# Fitting a nanobody to the strand and helix surface of a UPF0235 protein

The target is UPF0235 protein CMJ49_00520 from Planctomycetota. The nanobody covers a surface where a strand edge lies beside two helices, offering exposed backbone, hydrophobic side chains and several charged residues.

Target sequence: MPTSPIQPTDTGITLHVKVIPNASRDQIVGPIGDAIKIKVTAPPEAGKANAAVRNLLARALDPPPRNITVQSGSSQPQKRIAVDNITPQQAAALLNLQ

Starting nanobody sequence: QVQLVESGGGLVQAGDSLRLSCAASGRTSIIFLIGWFRQALGKEREFVAVIIWNRGITYYTDSVKGRFTISRDNAKNTVYLQMNSLKPEDTAVYYCARSDYIDYERARSESNYEYWGQGTQVTVSS

Predicted starting complex, target first:
Amino acid sequence: MPTSPIQPTDTGITLHVKVIPNASRDQIVGPIGDAIKIKVTAPPEAGKANAAVRNLLARALDPPPRNITVQSGSSQPQKRIAVDNITPQQAAALLNLQ
Amino acid sequence: QVQLVESGGGLVQAGDSLRLSCAASGRTSIIFLIGWFRQALGKEREFVAVIIWNRGITYYTDSVKGRFTISRDNAKNTVYLQMNSLKPEDTAVYYCARSDYIDYERARSESNYEYWGQGTQVTVSS
């Protein structure tokens, strides 16, 4: 069984994502291994993909963007994203992972 | 690969109610919108209602607010359009549509939707 892409923290969750930049549209596609596949229209360079991922997750999970930080993998497709003020159960429900 | 199948259309009298169903199947994004559009004879297809699946947020065109309700059933992968107080001007082919875009500002635009059902006829007689 693959590990959950959602892991609890003291202040919320971390979310493991795999980011595909330069896509034709912004999408949260779904599980791939232990990550969530995410497509963004933004290019990969200069933090643009990271900003796009933060904004996309804010729209999907409803926290303000300031509650969402790229914790690791800033320059890589696989990233860990910290999301504060959300429970693992809330995140799983909003991501249709139940 | 998304398939959308509408049902529940028919012929009714003004003031009656109908409930349309849209059964969704196929692999796609886990976050998406499903909406209803309608096309009256000789007219362009127009937005009716939409639900943002994961958040349950809904939007309606002004002429149906208070009369139509869009809802979802997660277990059945089905969206419903409850149409109350029907008027002859509601006569149209009703289409279910799906978008995998997370662009809620375009939720009312038919160009935002990439998957469409075959349509179901609703006819409201005077």

All structures here are computed, and every reported effect rests on a prediction of interface quality rather than a measurement. Numbering runs sequentially along each chain, not by an antibody scheme. Mutations are always in the binder, and each step is compared with the template, the best design so far.

At the start, Ile30 in the binder's CDR1 makes backbone hydrogen bonds with target Ile28 and Val29. In CDR2, Asn54 and Arg55 bond to backbone along the target's helices. In CDR3, Ile102 lies against target Gln27, Ile28, Leu56 and Arg59.

## Step 1: T28V, S29G, R55M and Y101L

With T28V, S29G, R55M and Y101L, predicted binding is much weaker. In the template, Thr28 grazes target Val29, Ser29 hydrogen-bonds to target Gln27, and Tyr101 rests against target Arg25. Arg55 bonds to the backbone of target Arg59 and forms a salt bridge with target Asp62.

The variant cannot be placed reliably. Methionine has no charge to offer the aspartate and glycine lacks serine's hydroxyl, but four simultaneous changes leave the cause open.

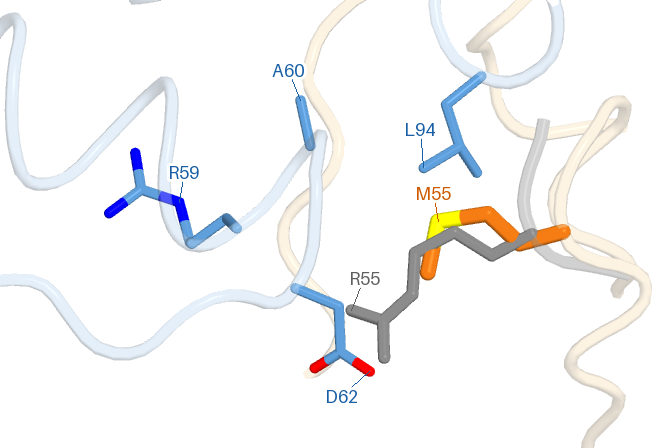
R55M near target Arg59, Ala60, Asp62 and Leu94, with the variant laid onto the template's pose (old side chain gray, new one orange, target residues blue). Throughout, dashed lines are the polar contacts of just the one model drawn; some don't hold up in repeat predictions, and the text doesn't count them.

## Step 2: Y101S

Y101S leaves predicted binding about the same, and the template stays. Serine at this CDR3 position still meets target Arg25, suggesting that the ring is dispensable. Elsewhere, binder Thr28 gains a backbone hydrogen bond to target Gln27, while binder Ile102 loses its packing against target Arg59.

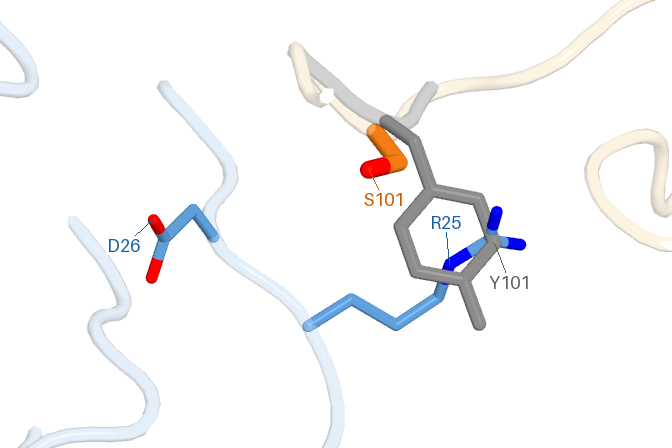
Y101S beside target Arg25 and Asp26.

## Step 3: I30R, F32Y, R55L and D100Y

The combination of I30R, F32Y, R55L and D100Y is computed to be highly unfavorable, and no dependable pose emerges. Binder Ile30 normally nestles among target Ile28, Val29, Gly30 and Leu95, a nonpolar setting ill suited to arginine. Leucine at 55 cannot form the salt bridge. Phe32 only brushes target Asn96, as Asp100 does target Asp26 and Gln27. Any of the four could contribute.

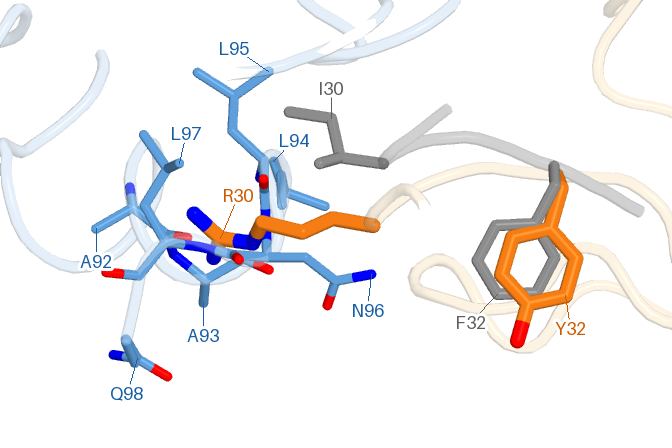
I30R and F32Y near target residues Ala92 through Gln98, with the variant laid onto the template's pose.

## Step 4: N112L

N112L alone is predicted to diminish binding sharply. Asn112 in CDR3 has no consistent contact with the target in this template, yet the leucine variant has no reliable placement. Contacts do not explain this, though the polar side chain may help shape the loop.

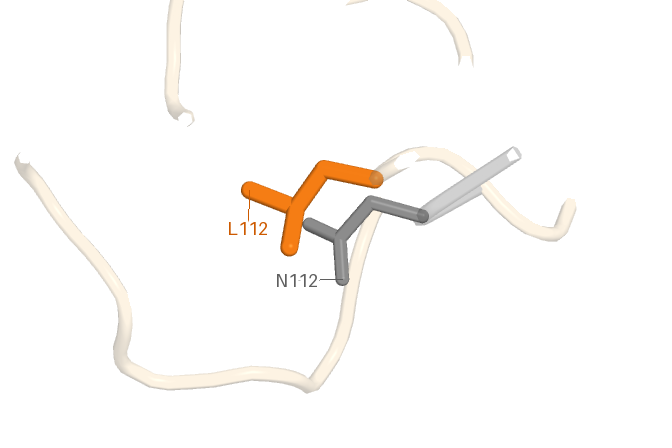
N112L, with no target residue close enough to be drawn.

## Step 5: F32N, L33Q, I52L and E110P

F32N, L33Q, I52L and E110P together make a far poorer predicted binder, whose position on the target is uncertain. Of the original residues, only Phe32 reaches the target, lightly, at Asn96. Replacing two hydrophobic CDR1 residues with polar ones, or adding a proline to CDR3, could disturb the loops, but no single change is isolated.

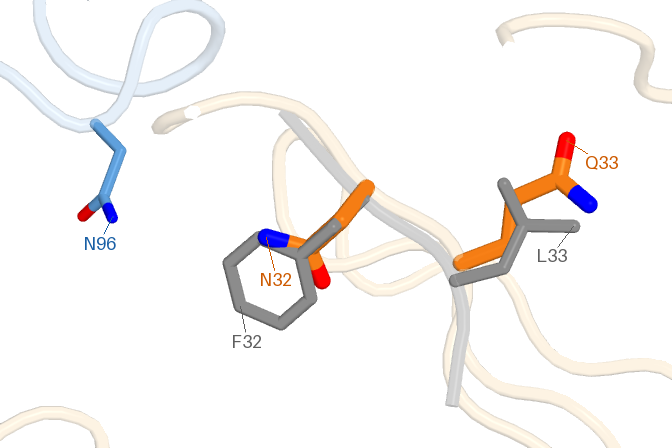
F32N and L33Q, shown with target Asn96.

## Step 6: D100N

The predicted effect of D100N is strongly negative. Asp100 in CDR3 only skims target Asp26 and Gln27, but with asparagine the complex has no convincing pose. The two side chains are nearly the same size, so the carboxylate may matter, perhaps within the nanobody itself. Its slight target contacts give no explanation.

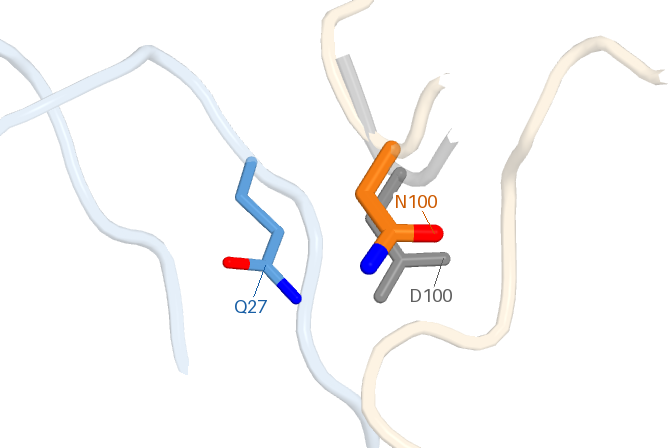
D100N next to target Gln27.

## Step 7: I31V

I31V is computed to be roughly neutral and is not adopted. Ile31 in CDR1 touches target Ile28 and Ala60, while valine, one carbon smaller, reaches only Ile28. Binder Ile30 adds a contact with target Leu97, which may offset the loss.

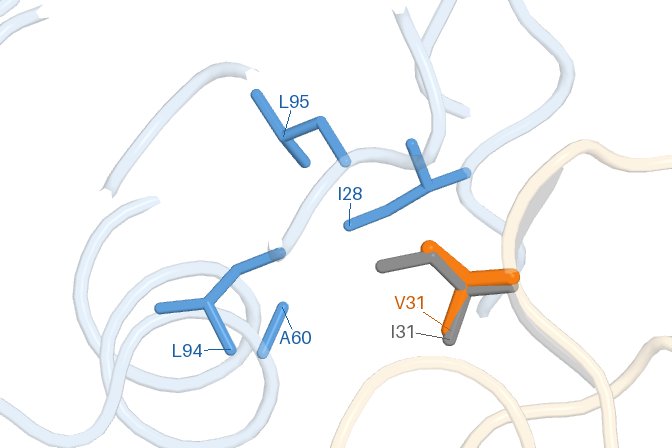
I31V among target Ile28, Ala60, Leu94 and Leu95.

## Step 8: Y104F

Predicted binding hardly changes with Y104F, so the template remains. Both rings at this CDR3 position lie against target Arg59. Aromatic faces suit arginine's flat, charged end, and the hydroxyl appears to add little.

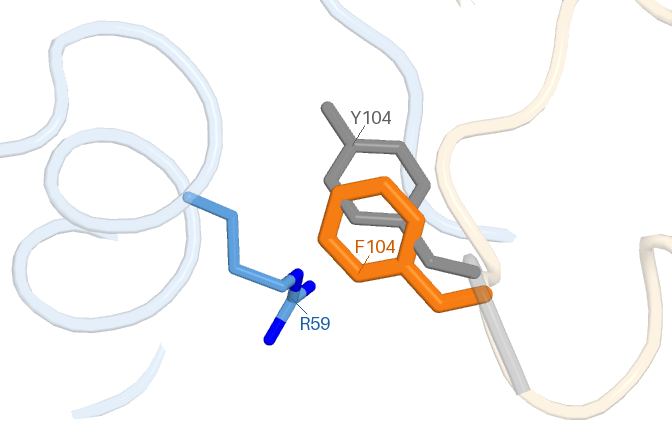
Y104F beside target Arg59.

## Step 9: I31V, Y101S, I102V and Y104F

Combining I31V, Y101S, I102V and Y104F gives a better predicted binder, and it becomes the template. Val102 gains a backbone-to-backbone hydrogen bond with target Asp26 and sits against Asp26, Gln27 and Leu56. It keeps its backbone bond to target Arg59 but no longer presses against that residue or Ile28.

Val31 retains target Ile28, Phe104 retains target Arg59, and Ser101 only grazes target Arg25 and Asp26. Binder Thr28 gains a backbone bond to target Gln27.

Smaller side chains may let CDR3 settle closer to the target's backbone. Although the other three mutations are each neutral alone, I102V is never tested by itself, so the credit belongs to the set.

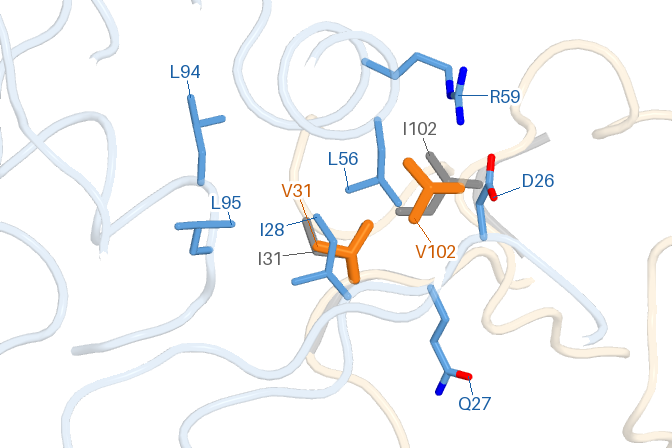
I102V and I31V with target Asp26, Gln27, Ile28, Leu56, Arg59, Leu94 and Leu95.

## Step 10: F104Q

F104Q is predicted to diminish binding greatly. Glutamine makes only glancing contact with target Arg59, where phenylalanine lay against it. Binder Val102 also loses its backbone bonds to target Asp26 and Arg59 and its contact with Gln27. The ring probably steadies this whole stretch of CDR3.

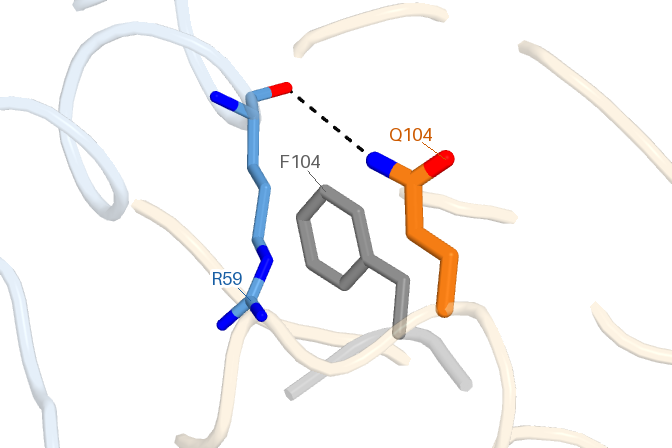
F104Q beside target Arg59.

## Step 11: I52L, S101Y, V102I and N112D

With I52L, S101Y, V102I and N112D, predicted binding is weaker. Tyr101 rests more fully on target Arg25 and Asp26 than serine does. Ile102 contacts target Leu56, Arg59 and Ala60 but lacks both of valine's backbone bonds. Asn112, which in this template bonds to target Arg25 through backbone and side chain, keeps only the backbone bond as aspartate. Leu52 newly brushes target Arg59.

Elsewhere, binder Val31 gains contact with target Ala60 and binder Asp103 with target Arg59, while Asn54 loses its bond to Ala60 and Phe104 slips off Arg59. The added packing seems not to repay these losses, though blame cannot be assigned to one mutation.

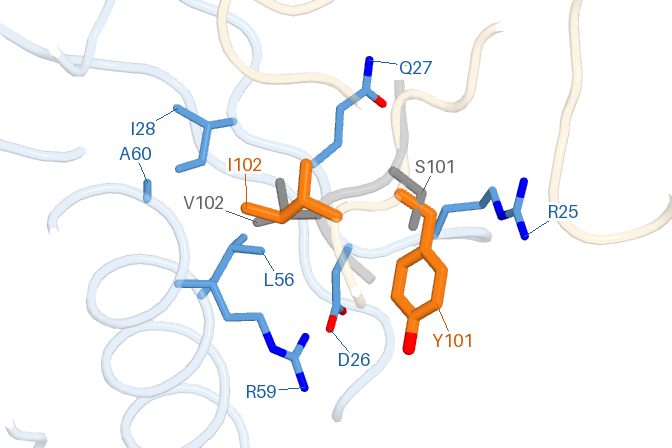
V102I and S101Y with target Arg25, Asp26, Gln27, Ile28, Leu56, Arg59 and Ala60.

## Step 12: S29Y, N54E, S101D and D103Y

The set S29Y, N54E, S101D and D103Y is computed to be very unfavorable and yields no trustworthy pose. In the template, Ser29 bonds to the backbone of target Ile28, where tyrosine may be too bulky. Asn54 bonds to the backbone of target Ala60 and Leu94, and glutamate cannot donate hydrogen bonds as the amide does. Aspartate at 101 would put a like charge near target Asp26, and tyrosine at 103 removes a charge near target Arg59. These possibilities cannot be separated.

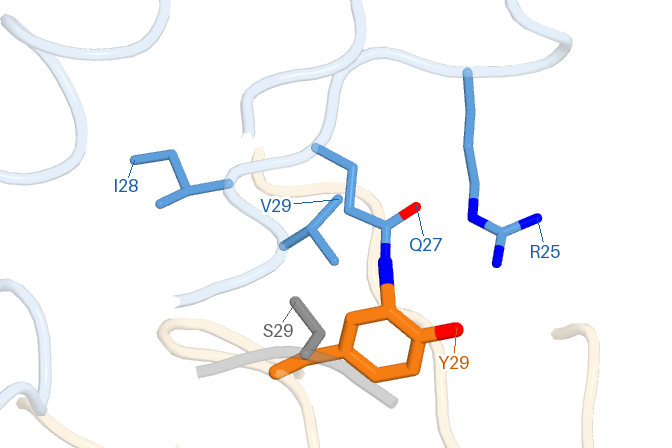
S29Y near target Arg25, Gln27, Ile28 and Val29.

## Step 13: F104Y

The predicted effect of F104Y is negligible, and phenylalanine stays. Tyrosine lies against target Arg59 just as phenylalanine does. Together with steps 8 and 10, this points to the ring as the useful feature.

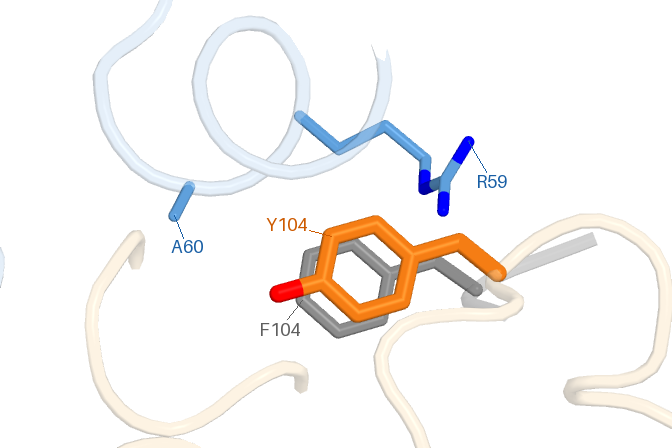
F104Y beside target Arg59 and Ala60.

## Step 14: T28W

T28W makes a much poorer predicted binder. The backbone bond from Thr28 in CDR1 to target Gln27 disappears, and tryptophan merely grazes target Val29. The large ring finds no pocket and may hinder the loop's fit.

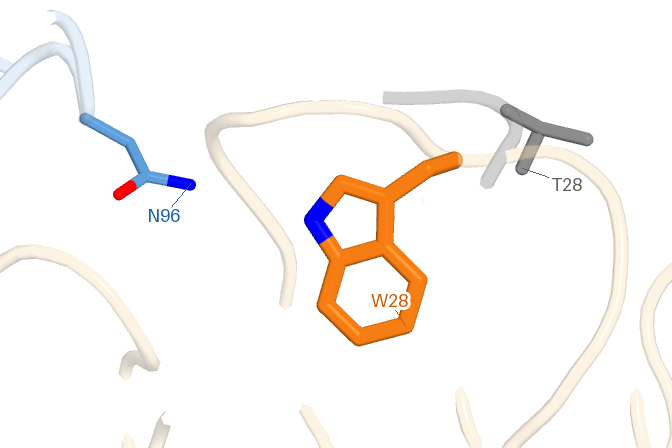
T28W, shown with target Asn96.

## Step 15: T28G

T28G is predicted to boost binding and is carried into the template. Glycine also gives up the bond to target Gln27 and only grazes Val29, so losing that bond cannot by itself explain tryptophan's result.

Binder Ser29 rearranges, exchanging its packing against target Gln27 and its bond to the Ile28 backbone for a hydrogen bond to Gln27 and contact with Val29. Binder Asn54 loses its bond to target Ala60. These exchanges show no obvious net gain, but glycine's small size and backbone freedom may ease the fit of CDR1.

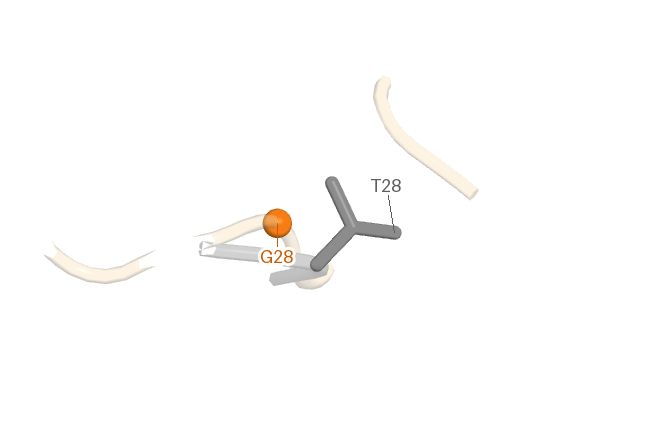
T28G, with no target residue close enough to be drawn.

## Step 16: I30F, R55Q, D100Y and E114Q

I30F, R55Q, D100Y and E114Q leave predicted binding far weaker, with the nanobody in a different pose. Phe30 lacks isoleucine's backbone bonds to target Ile28 and Val29. It bonds instead to target Asn96 and touches Ile28, Gly30, Pro31, Ile36 and Leu95. Gln55 moves to target Thr3 and Gly33, and Tyr100 to target Ala92, Ala93 and Asn96.

Two salt bridges vanish: binder Arg55 with target Asp62, and binder Glu114 with target Arg25. Losing several anchors together plausibly explains the move.

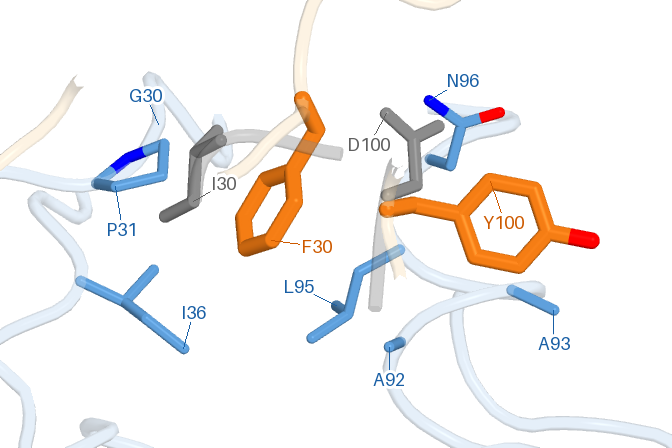
I30F and D100Y with target Gly30, Pro31, Ile36, Ala92, Ala93, Leu95 and Asn96, the old binder laid onto the new pose.

## The resulting design

The best design comes from step 15 and carries T28G, I31V, Y101S, I102V and Y104F. It is a far better predicted binder than the start, with a confidently modelled interface.

Final sequence: QVQLVESGGGLVQAGDSLRLSCAASGRGSIVFLIGWFRQALGKEREFVAVIIWNRGITYYTDSVKGRFTISRDNAKNTVYLQMNSLKPEDTAVYYCARSDSVDFERARSESNYEYWGQGTQVTVSS

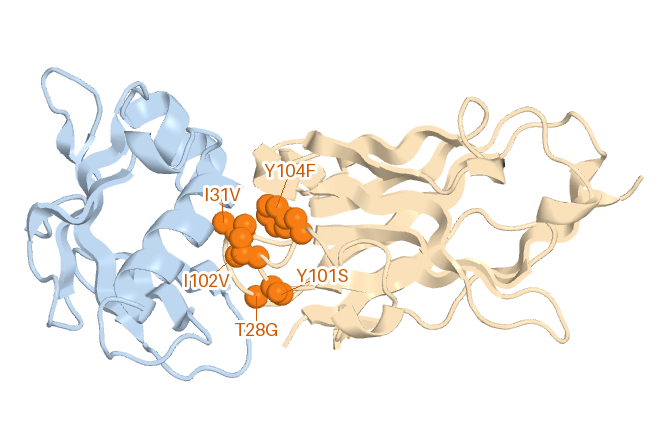
The whole final complex, with the target pale blue, the binder pale orange and the side chains that differ from the start as orange spheres.

## What this target wants from a binder

The predictions favor two backbone anchors with compact, branched hydrophobic side chains. Binder Ile30 pairs with target Ile28 and Val29 and reaches Leu95 and Leu97. Binder Val102 pairs with target Asp26 and lies against Gln27, Ile28 and Leu56. Around these, the preferred design has small residues: glycine at 28, serine at 29 and 101, and valine at 31. Position 104 needs an aromatic ring, phenylalanine or tyrosine, against target Arg59.

Polar links complete the modelled interface: binder Asn54 to the backbone of target Leu94, Arg55 to target Asp62, and Glu114 to target Arg25. These and Ile30 seem worth keeping, although they are changed only in combinations.

The predictions argue against tryptophan at 28, glutamine at 104, asparagine at 100 and leucine at 112. The last two warn that a residue with little visible target contact may still be costly to replace.